Designing a minibinder against a Bacteroidota single-stranded DNA-binding protein

The target is a single-stranded DNA-binding protein from Bacteroidota, or possibly one domain of it.

Target sequence: MAGVNKVILLGNLGKDPVVRTIESGNKVANFSLATNRIFKGQDGNPVEETEWHNIVLWGRLAEIAEKYLNKGSKVYIEGRIRSRQYDDKEGIKRYITEIVGETMNMLGSRTDTNEHGQKSEPESTSMGETPIVEDDLPF

Starting minibinder, 89 residues: GLVIESAEIEEEEDFYAIRIEFDDGGKEFDFLVFIDKDEVEDSFRALRREEDILKLMAREELGGSEEEIDRLFEVLFELAEEIRRRARQ

The site spans a target helix bearing Arg60, Ile64 and Tyr68, a sheet surface that includes Ile8, Lys74, Tyr76 and Glu78, and a strand running through Met106 toward Arg110. The binder's third strand pairs with that strand, and its first helix lies against the sheet. All structures and changes in binding described here come from computation, and none has been checked by measurement.

Step 1. The edits are F34Q and I53A. On the binder's third strand, Phe34 packs against the target's Ile64, Tyr68 and Met106, while Ile53, on its first helix, meets the target's Ile8 and Tyr76. The pair is predicted to be very damaging, and no reliable complex emerges. Both edits remove nonpolar surface, a likely cause, though their shares cannot be separated.

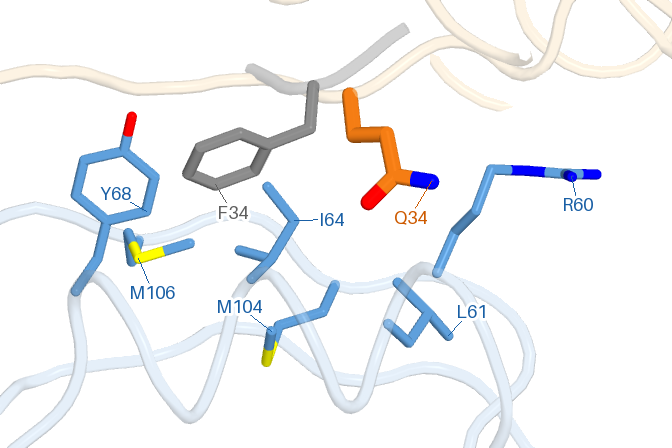
F34Q beside the target's Ile64, Tyr68 and Met106, with the old side chain in gray, the new in orange and target residues in blue. In every panel, a dashed line is a polar contact in that particular model; the text follows the consensus of the predictions, so the two can differ.

Step 2. D14K alters a loop residue that touches the target's Arg60 and lies near the like charge of Glu63. E28D shortens a third-strand residue that bonds to the target's Ser109 and Arg110. Together they are predicted to be tolerated, without gain. Lys14 keeps the backbone hydrogen bond to Arg60 and Asp28 keeps the salt bridge to Arg110, so little seems to change. The starting design stays.

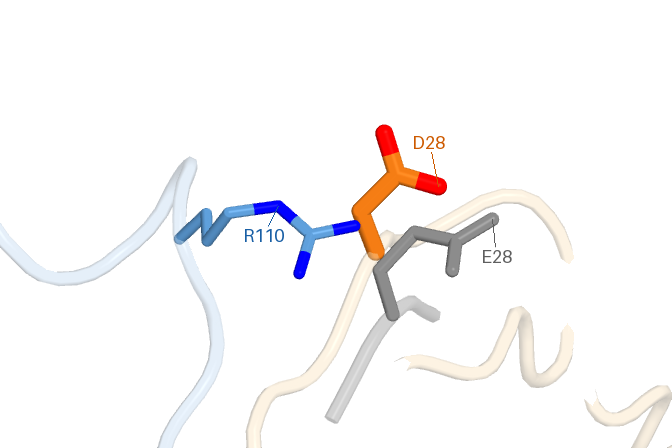
E28D beside the target's Arg110.

Step 3. E28D, at the Arg110 salt bridge, now comes with F34Y, which adds a hydroxyl to the ring lying against the target's Ile64, Tyr68 and Met106. The result is computed to be highly unfavorable, with no dependable binding mode. Since Asp28 was accommodated in step 2, suspicion falls on Tyr34, whose hydroxyl may be poorly suited to this nonpolar patch.

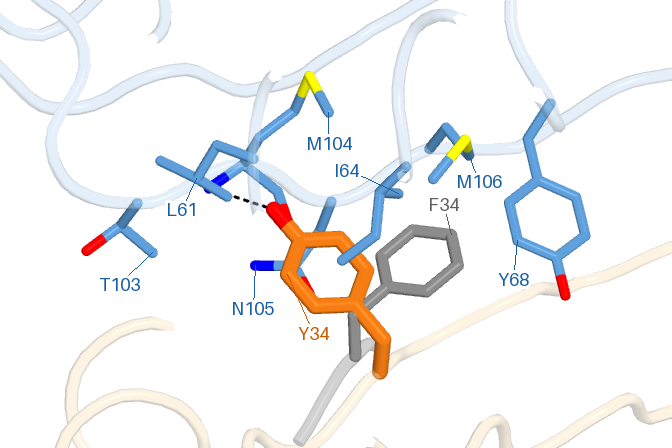
F34Y among the target's Ile64, Tyr68, Met104 and Met106.

Step 4. D14K, in the loop by the target's Arg60, is joined by E50T in the first helix. Glu50 hydrogen-bonds to the target's Thr103 but sits close to the negative Glu78. The change is computed to be neutral and is not kept. Lys14 only grazes the target, and Thr50 rests on Tyr76. Relief of charge repulsion may be offset by the lost hydrogen bonds.

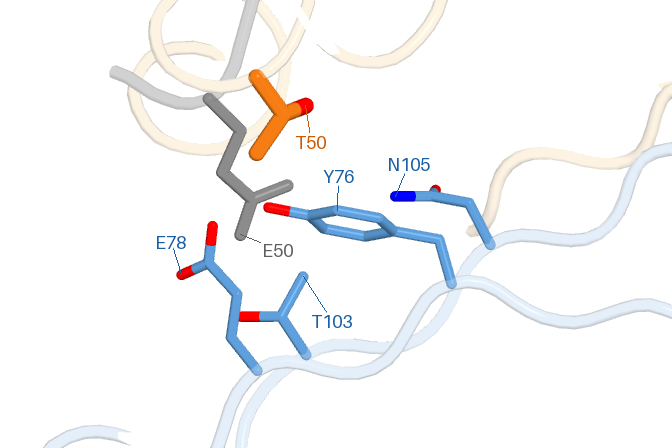
E50T near the target's Tyr76, Glu78, Thr103 and Asn105.

Step 5. E21R reverses a second-strand charge that pairs with the target's Arg110, and F34V shrinks the side chain touching Ile64, Tyr68 and Met106. This combination is predicted to be damaging. Arg21 finds no lasting partner, and Val34 reaches only Ile64. Either the lost salt bridge or the thinner packing could be responsible.

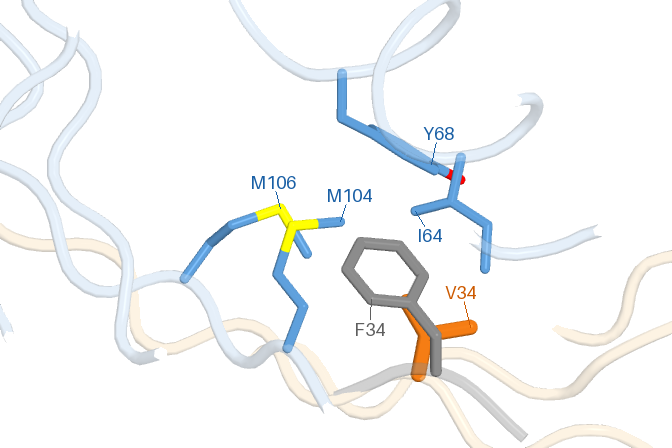
F34V facing the target's Ile64, Tyr68 and Met106.

Step 6. F29H and F34W exchange two rings on the third strand. Phe29 lies on the target's Gly108 and Ser109, and Phe34 on the patch around Ile64. The exchange is predicted to be tolerated, but brings no advance and is set aside. His29 stays on Ser109 and makes a backbone hydrogen bond to Arg110. Trp34 retains the old contacts and adds Met104 and Asn105, suggesting that the patch has room for a larger, mostly nonpolar ring.

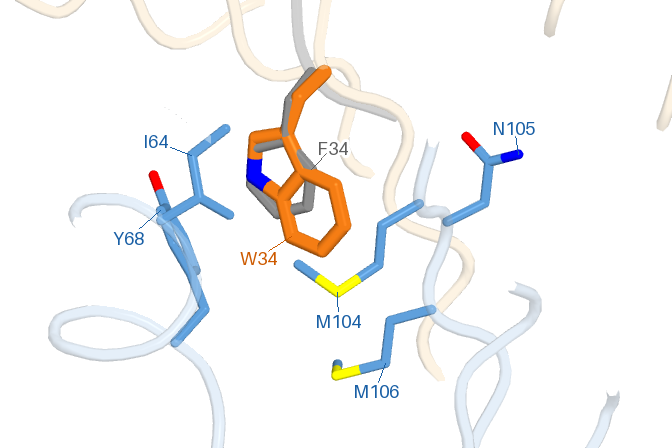
F34W against the target's Ile64, Tyr68, Met104, Asn105 and Met106.

Step 7. F34V again removes the ring from the target's Ile64, Tyr68 and Met106, while E50A removes the acid beside Glu78 and Thr103. Binding is computed to change unfavorably. Val34 keeps only Ile64, and Ala50 touches Tyr76 without any hydrogen bond. The edit shared with step 5 is F34V, which supports the inference that valine is too small here.

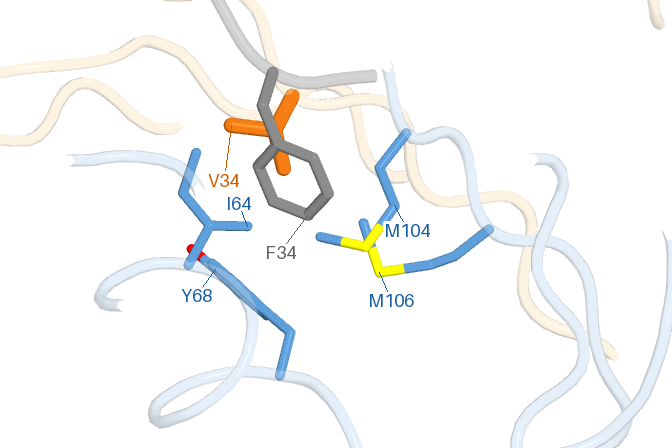
F34V with the target's Ile64, Tyr68, Met104 and Met106.

Step 8. K27R is made alone, on the third strand, where Lys27 touches the target's Ser109 and forms a salt bridge with Asp112. The edit is predicted to be tolerated, leaving the starting design in place. Arg27 keeps the salt bridge but leaves Ser109, so either positive side chain appears to serve.

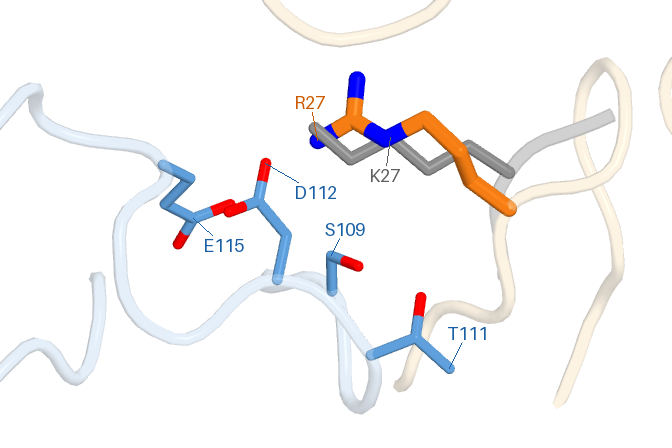
K27R near the target's Ser109, Asp112 and Glu115.

Step 9. F15R replaces a second-strand ring that packs on the target's Glu63, Ile64 and Tyr68. A58E puts an acid in the first helix, where Ala58 just brushes the target's Leu107. These edits are computed to be strongly unfavorable, and the binder can no longer be placed with confidence. Each brings charge next to nonpolar surface, and either might disrupt the fit.

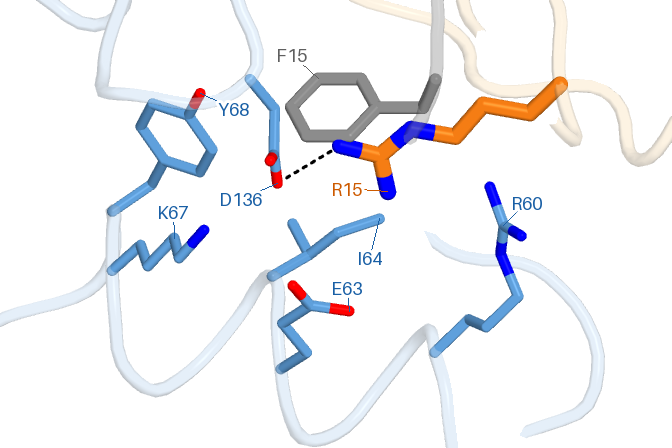
F15R beside the target's Arg60, Glu63, Ile64, Lys67 and Tyr68.

Step 10. The single edit I53F enlarges the first-helix residue that rests on the target's Ile8 and Tyr76. It is predicted to be advantageous, and this becomes the best design so far. Phe53 has the same partners, so the ring probably covers them more fully than isoleucine does. Nearby, the binder's Glu61 now also packs against the target's Lys74.

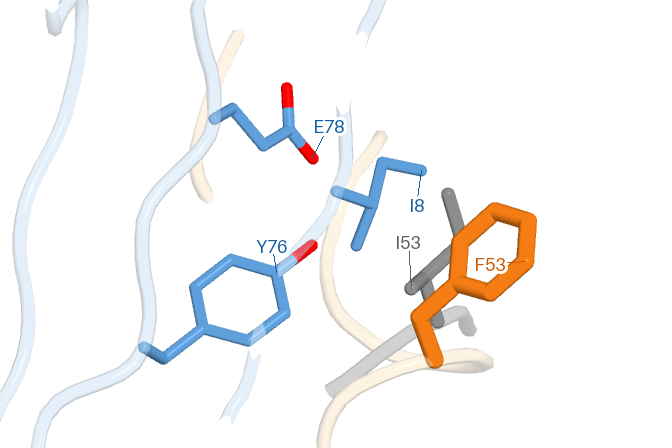
I53F by the target's Ile8, Tyr76 and Glu78.

Step 11. The edits are D14G and L32V. In the current model, Asp14 forms a salt bridge with the target's Arg60 but remains near Glu63. Leu32, on the third strand, packs on the target's Met106 and pairs with its backbone. The two are computed to be favorable, and both join Phe53 in the best design so far. Gly14 keeps the backbone bond to Arg60, Val32 keeps its hold on Met106, and the binder's Glu10 gains a hydrogen bond to the target's Tyr68. Glycine may ease the loop and valine generally suits strands, but neither can be credited alone.

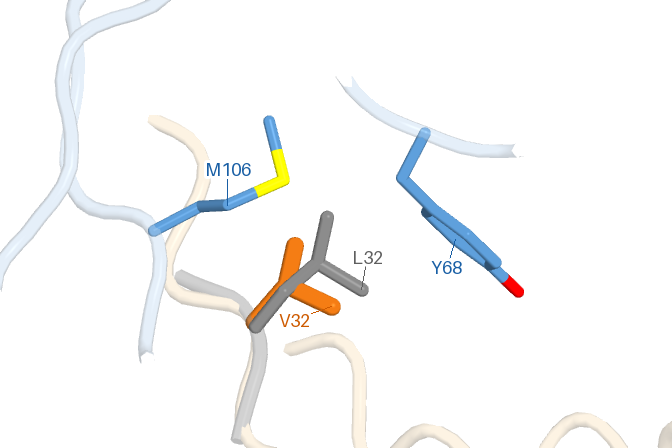
L32V next to the target's Tyr68 and Met106.

Step 12. K27R is tried in this new background, where Lys27 only skims the target's Ser109 and Thr111. Its effect is computed to be neutral, and lysine stays. Arg27 has no persistent contact, consistent with a position at the margin of the interface.

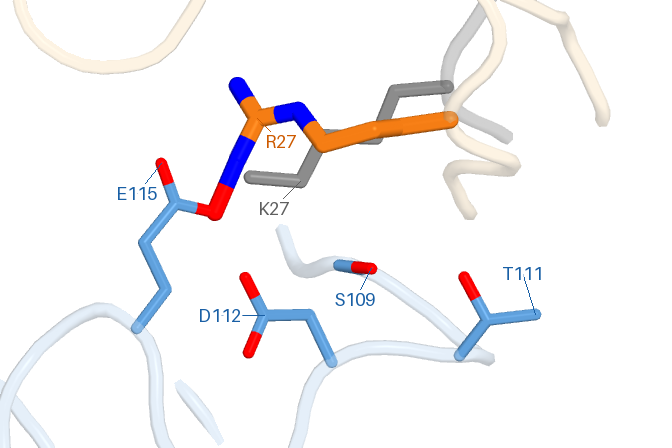
K27R near the target's Ser109, Thr111 and Asp112.

Step 13. R49Y and E61R both alter the first helix. Arg49 forms a salt bridge with the target's Glu78, though close to Lys6, and Glu61 forms one with Lys74 while touching Leu107. Severe damage to binding is predicted. Tyr49 makes no stable contact, and Arg61 packs on Leu10 instead. Both salt bridges are gone, and a positive charge near Lys74 probably adds to the cost.

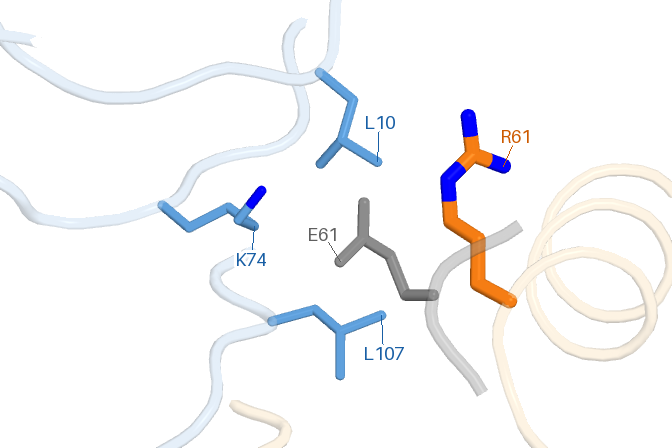
E61R among the target's Leu10, Lys74 and Leu107.

Step 14. E21H changes a residue now packing on the target's Arg110, and E61T takes away the acid paired with Lys74. This step is computed to be very unfavorable. His21 hardly reaches Arg110, Thr61 touches only Leu107, and the binder's Glu28 loses its own salt bridge to Arg110. Together with step 13, this suggests that the acid at position 61 matters, although neither step isolates it.

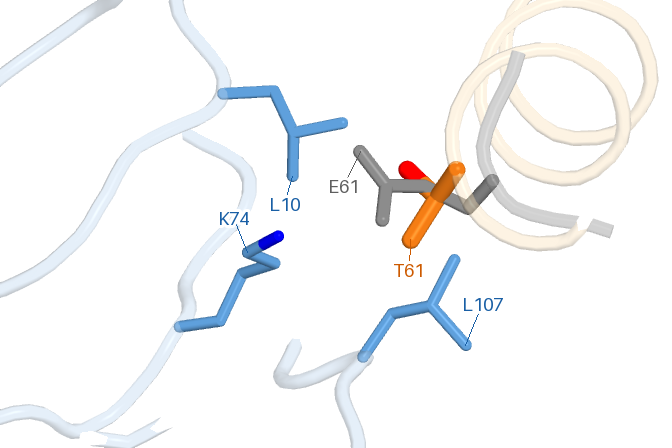
E61T with the target's Leu10, Lys74 and Leu107.

Step 15. E28T removes the acid from a residue bonded to the target's Ser109 and Arg110, and F53Y adds a hydroxyl to the ring on Ile8 and Tyr76. The prediction is that the pair is damaging. Tyr53 keeps both partners, whereas Thr28 loses the salt bridge and the backbone hydrogen bonds. A loosened end of the strand pairing is the more visible explanation, but the hydroxyl may also contribute.

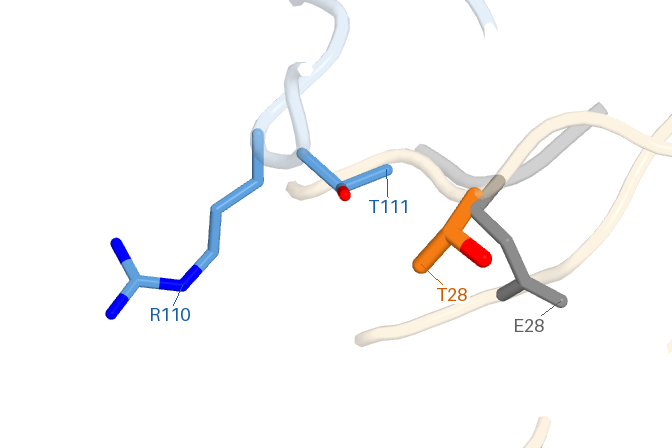
E28T beside the target's Arg110 and Thr111.

Step 16. D36W and R49N each replace a salt-bridging residue: third-strand Asp36 pairs with the target's Arg60, and Arg49 with Glu78. The outcome is computed to be unfavorable. Trp36 spreads over Arg60, Leu61 and Ile64, Asn49 falls out of contact, and the binder's Glu12 and Gly14 lose their hydrogen bonds to the target helix. Added packing, and a new salt bridge from the binder's Glu39 to Arg60, apparently do not make up for these losses.

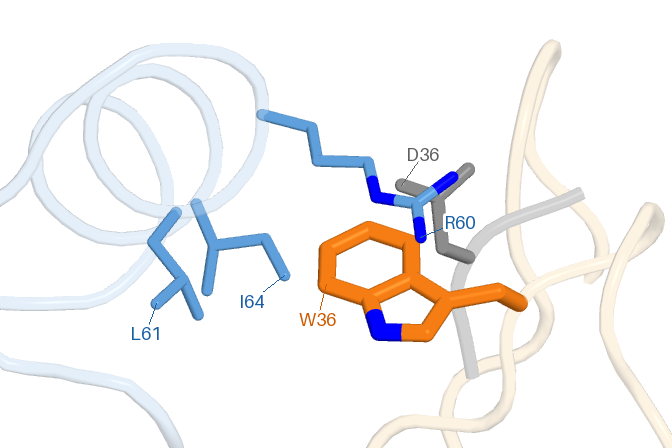
D36W against the target's Arg60, Leu61 and Ile64.

Step 17. D36R reverses the charge paired with the target's Arg60, and F53G removes the side chain covering Ile8 and Tyr76. The combination is predicted to be highly damaging. Arg36 still touches Arg60, now like charge against like, and Gly53 scarcely meets Tyr76. The binder's hydrogen bonds to Tyr68 also vanish. Repulsion, lost packing and glycine's tendency to weaken a helix could all play a part.

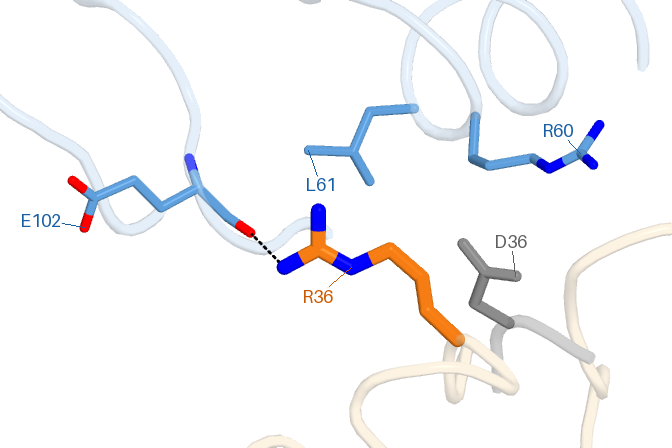
D36R near the target's Arg60, Leu61 and Glu102.

Step 18. E50Q turns an acid into an amide. Glu50 here hydrogen-bonds to the target's Thr103 and Asn105 and packs on Tyr76, still beside Glu78. L76A trims the binder's Leu76, a second-helix residue with no regular target contact. The pair is computed to be favorable, and both edits are kept. Gln50 preserves those hydrogen bonds without the charge conflict, which may explain why it fares differently from threonine or alanine. Any contribution from Ala76 is not explained by the contacts.

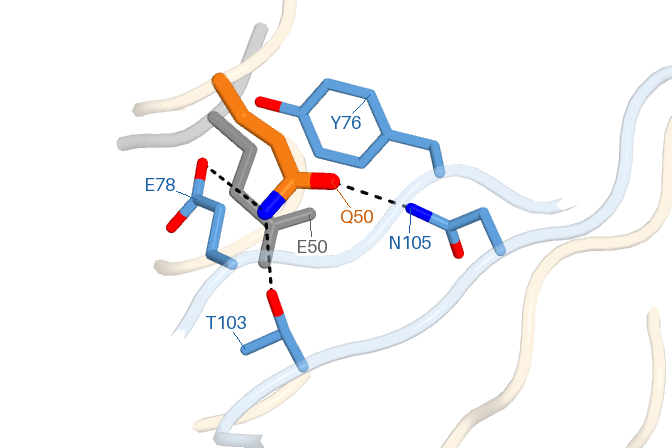
E50Q among the target's Tyr76, Glu78, Thr103 and Asn105.

The best design overall is that of step 18, carrying D14G, L32V, E50Q, I53F and L76A. It is predicted to bind far better than the starting design, with a confidently modelled interface.

Final sequence: GLVIESAEIEEEEGFYAIRIEFDDGGKEFDFVVFIDKDEVEDSFRALRRQEDFLKLMAREELGGSEEEIDRLFEVAFELAEEIRRRARQ

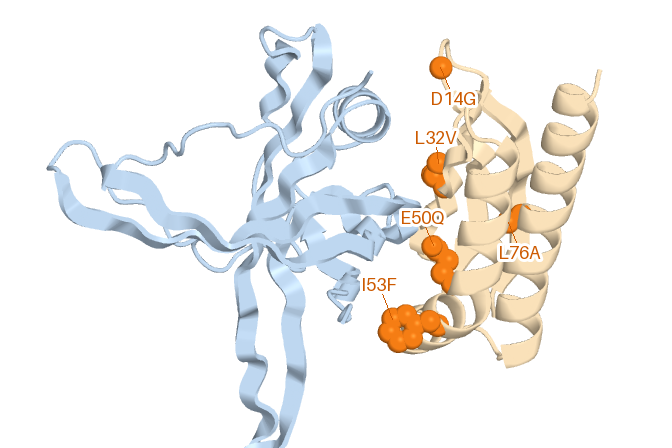
The whole final complex, with the target in pale blue, the binder in pale orange and side chains that differ from the start as orange spheres.

The predictions favor a binder that pairs its backbone with the target's Met106, Gly108 and Arg110, through binder positions 32, 30 and 28, and covers the nonpolar patches on either side. Against the target helix, they favor phenylalanine at 15 and a large, mostly nonpolar ring at 34, either phenylalanine or possibly tryptophan. Over the target's Ile8 and Tyr76 they favor phenylalanine at 53, the only gain traced to a single edit.

Around these patches, the favored designs match the target's charges: acids at 28 and 30 for Arg110, at 36 for Arg60 and at 61 for Lys74, with arginine at 49 for Glu78. Position 50 seems best served by an uncharged side chain long enough to hydrogen-bond. Glycine at 14 and valine at 32 are favored as a pair, and position 27 accepts lysine or arginine. With the caution that most edits came in pairs, the predictions argue against small side chains at 34 or 53, glutamine or tyrosine at 34, new charges beside the nonpolar patches, and removing or reversing the acids that face Arg60, Lys74 and Arg110.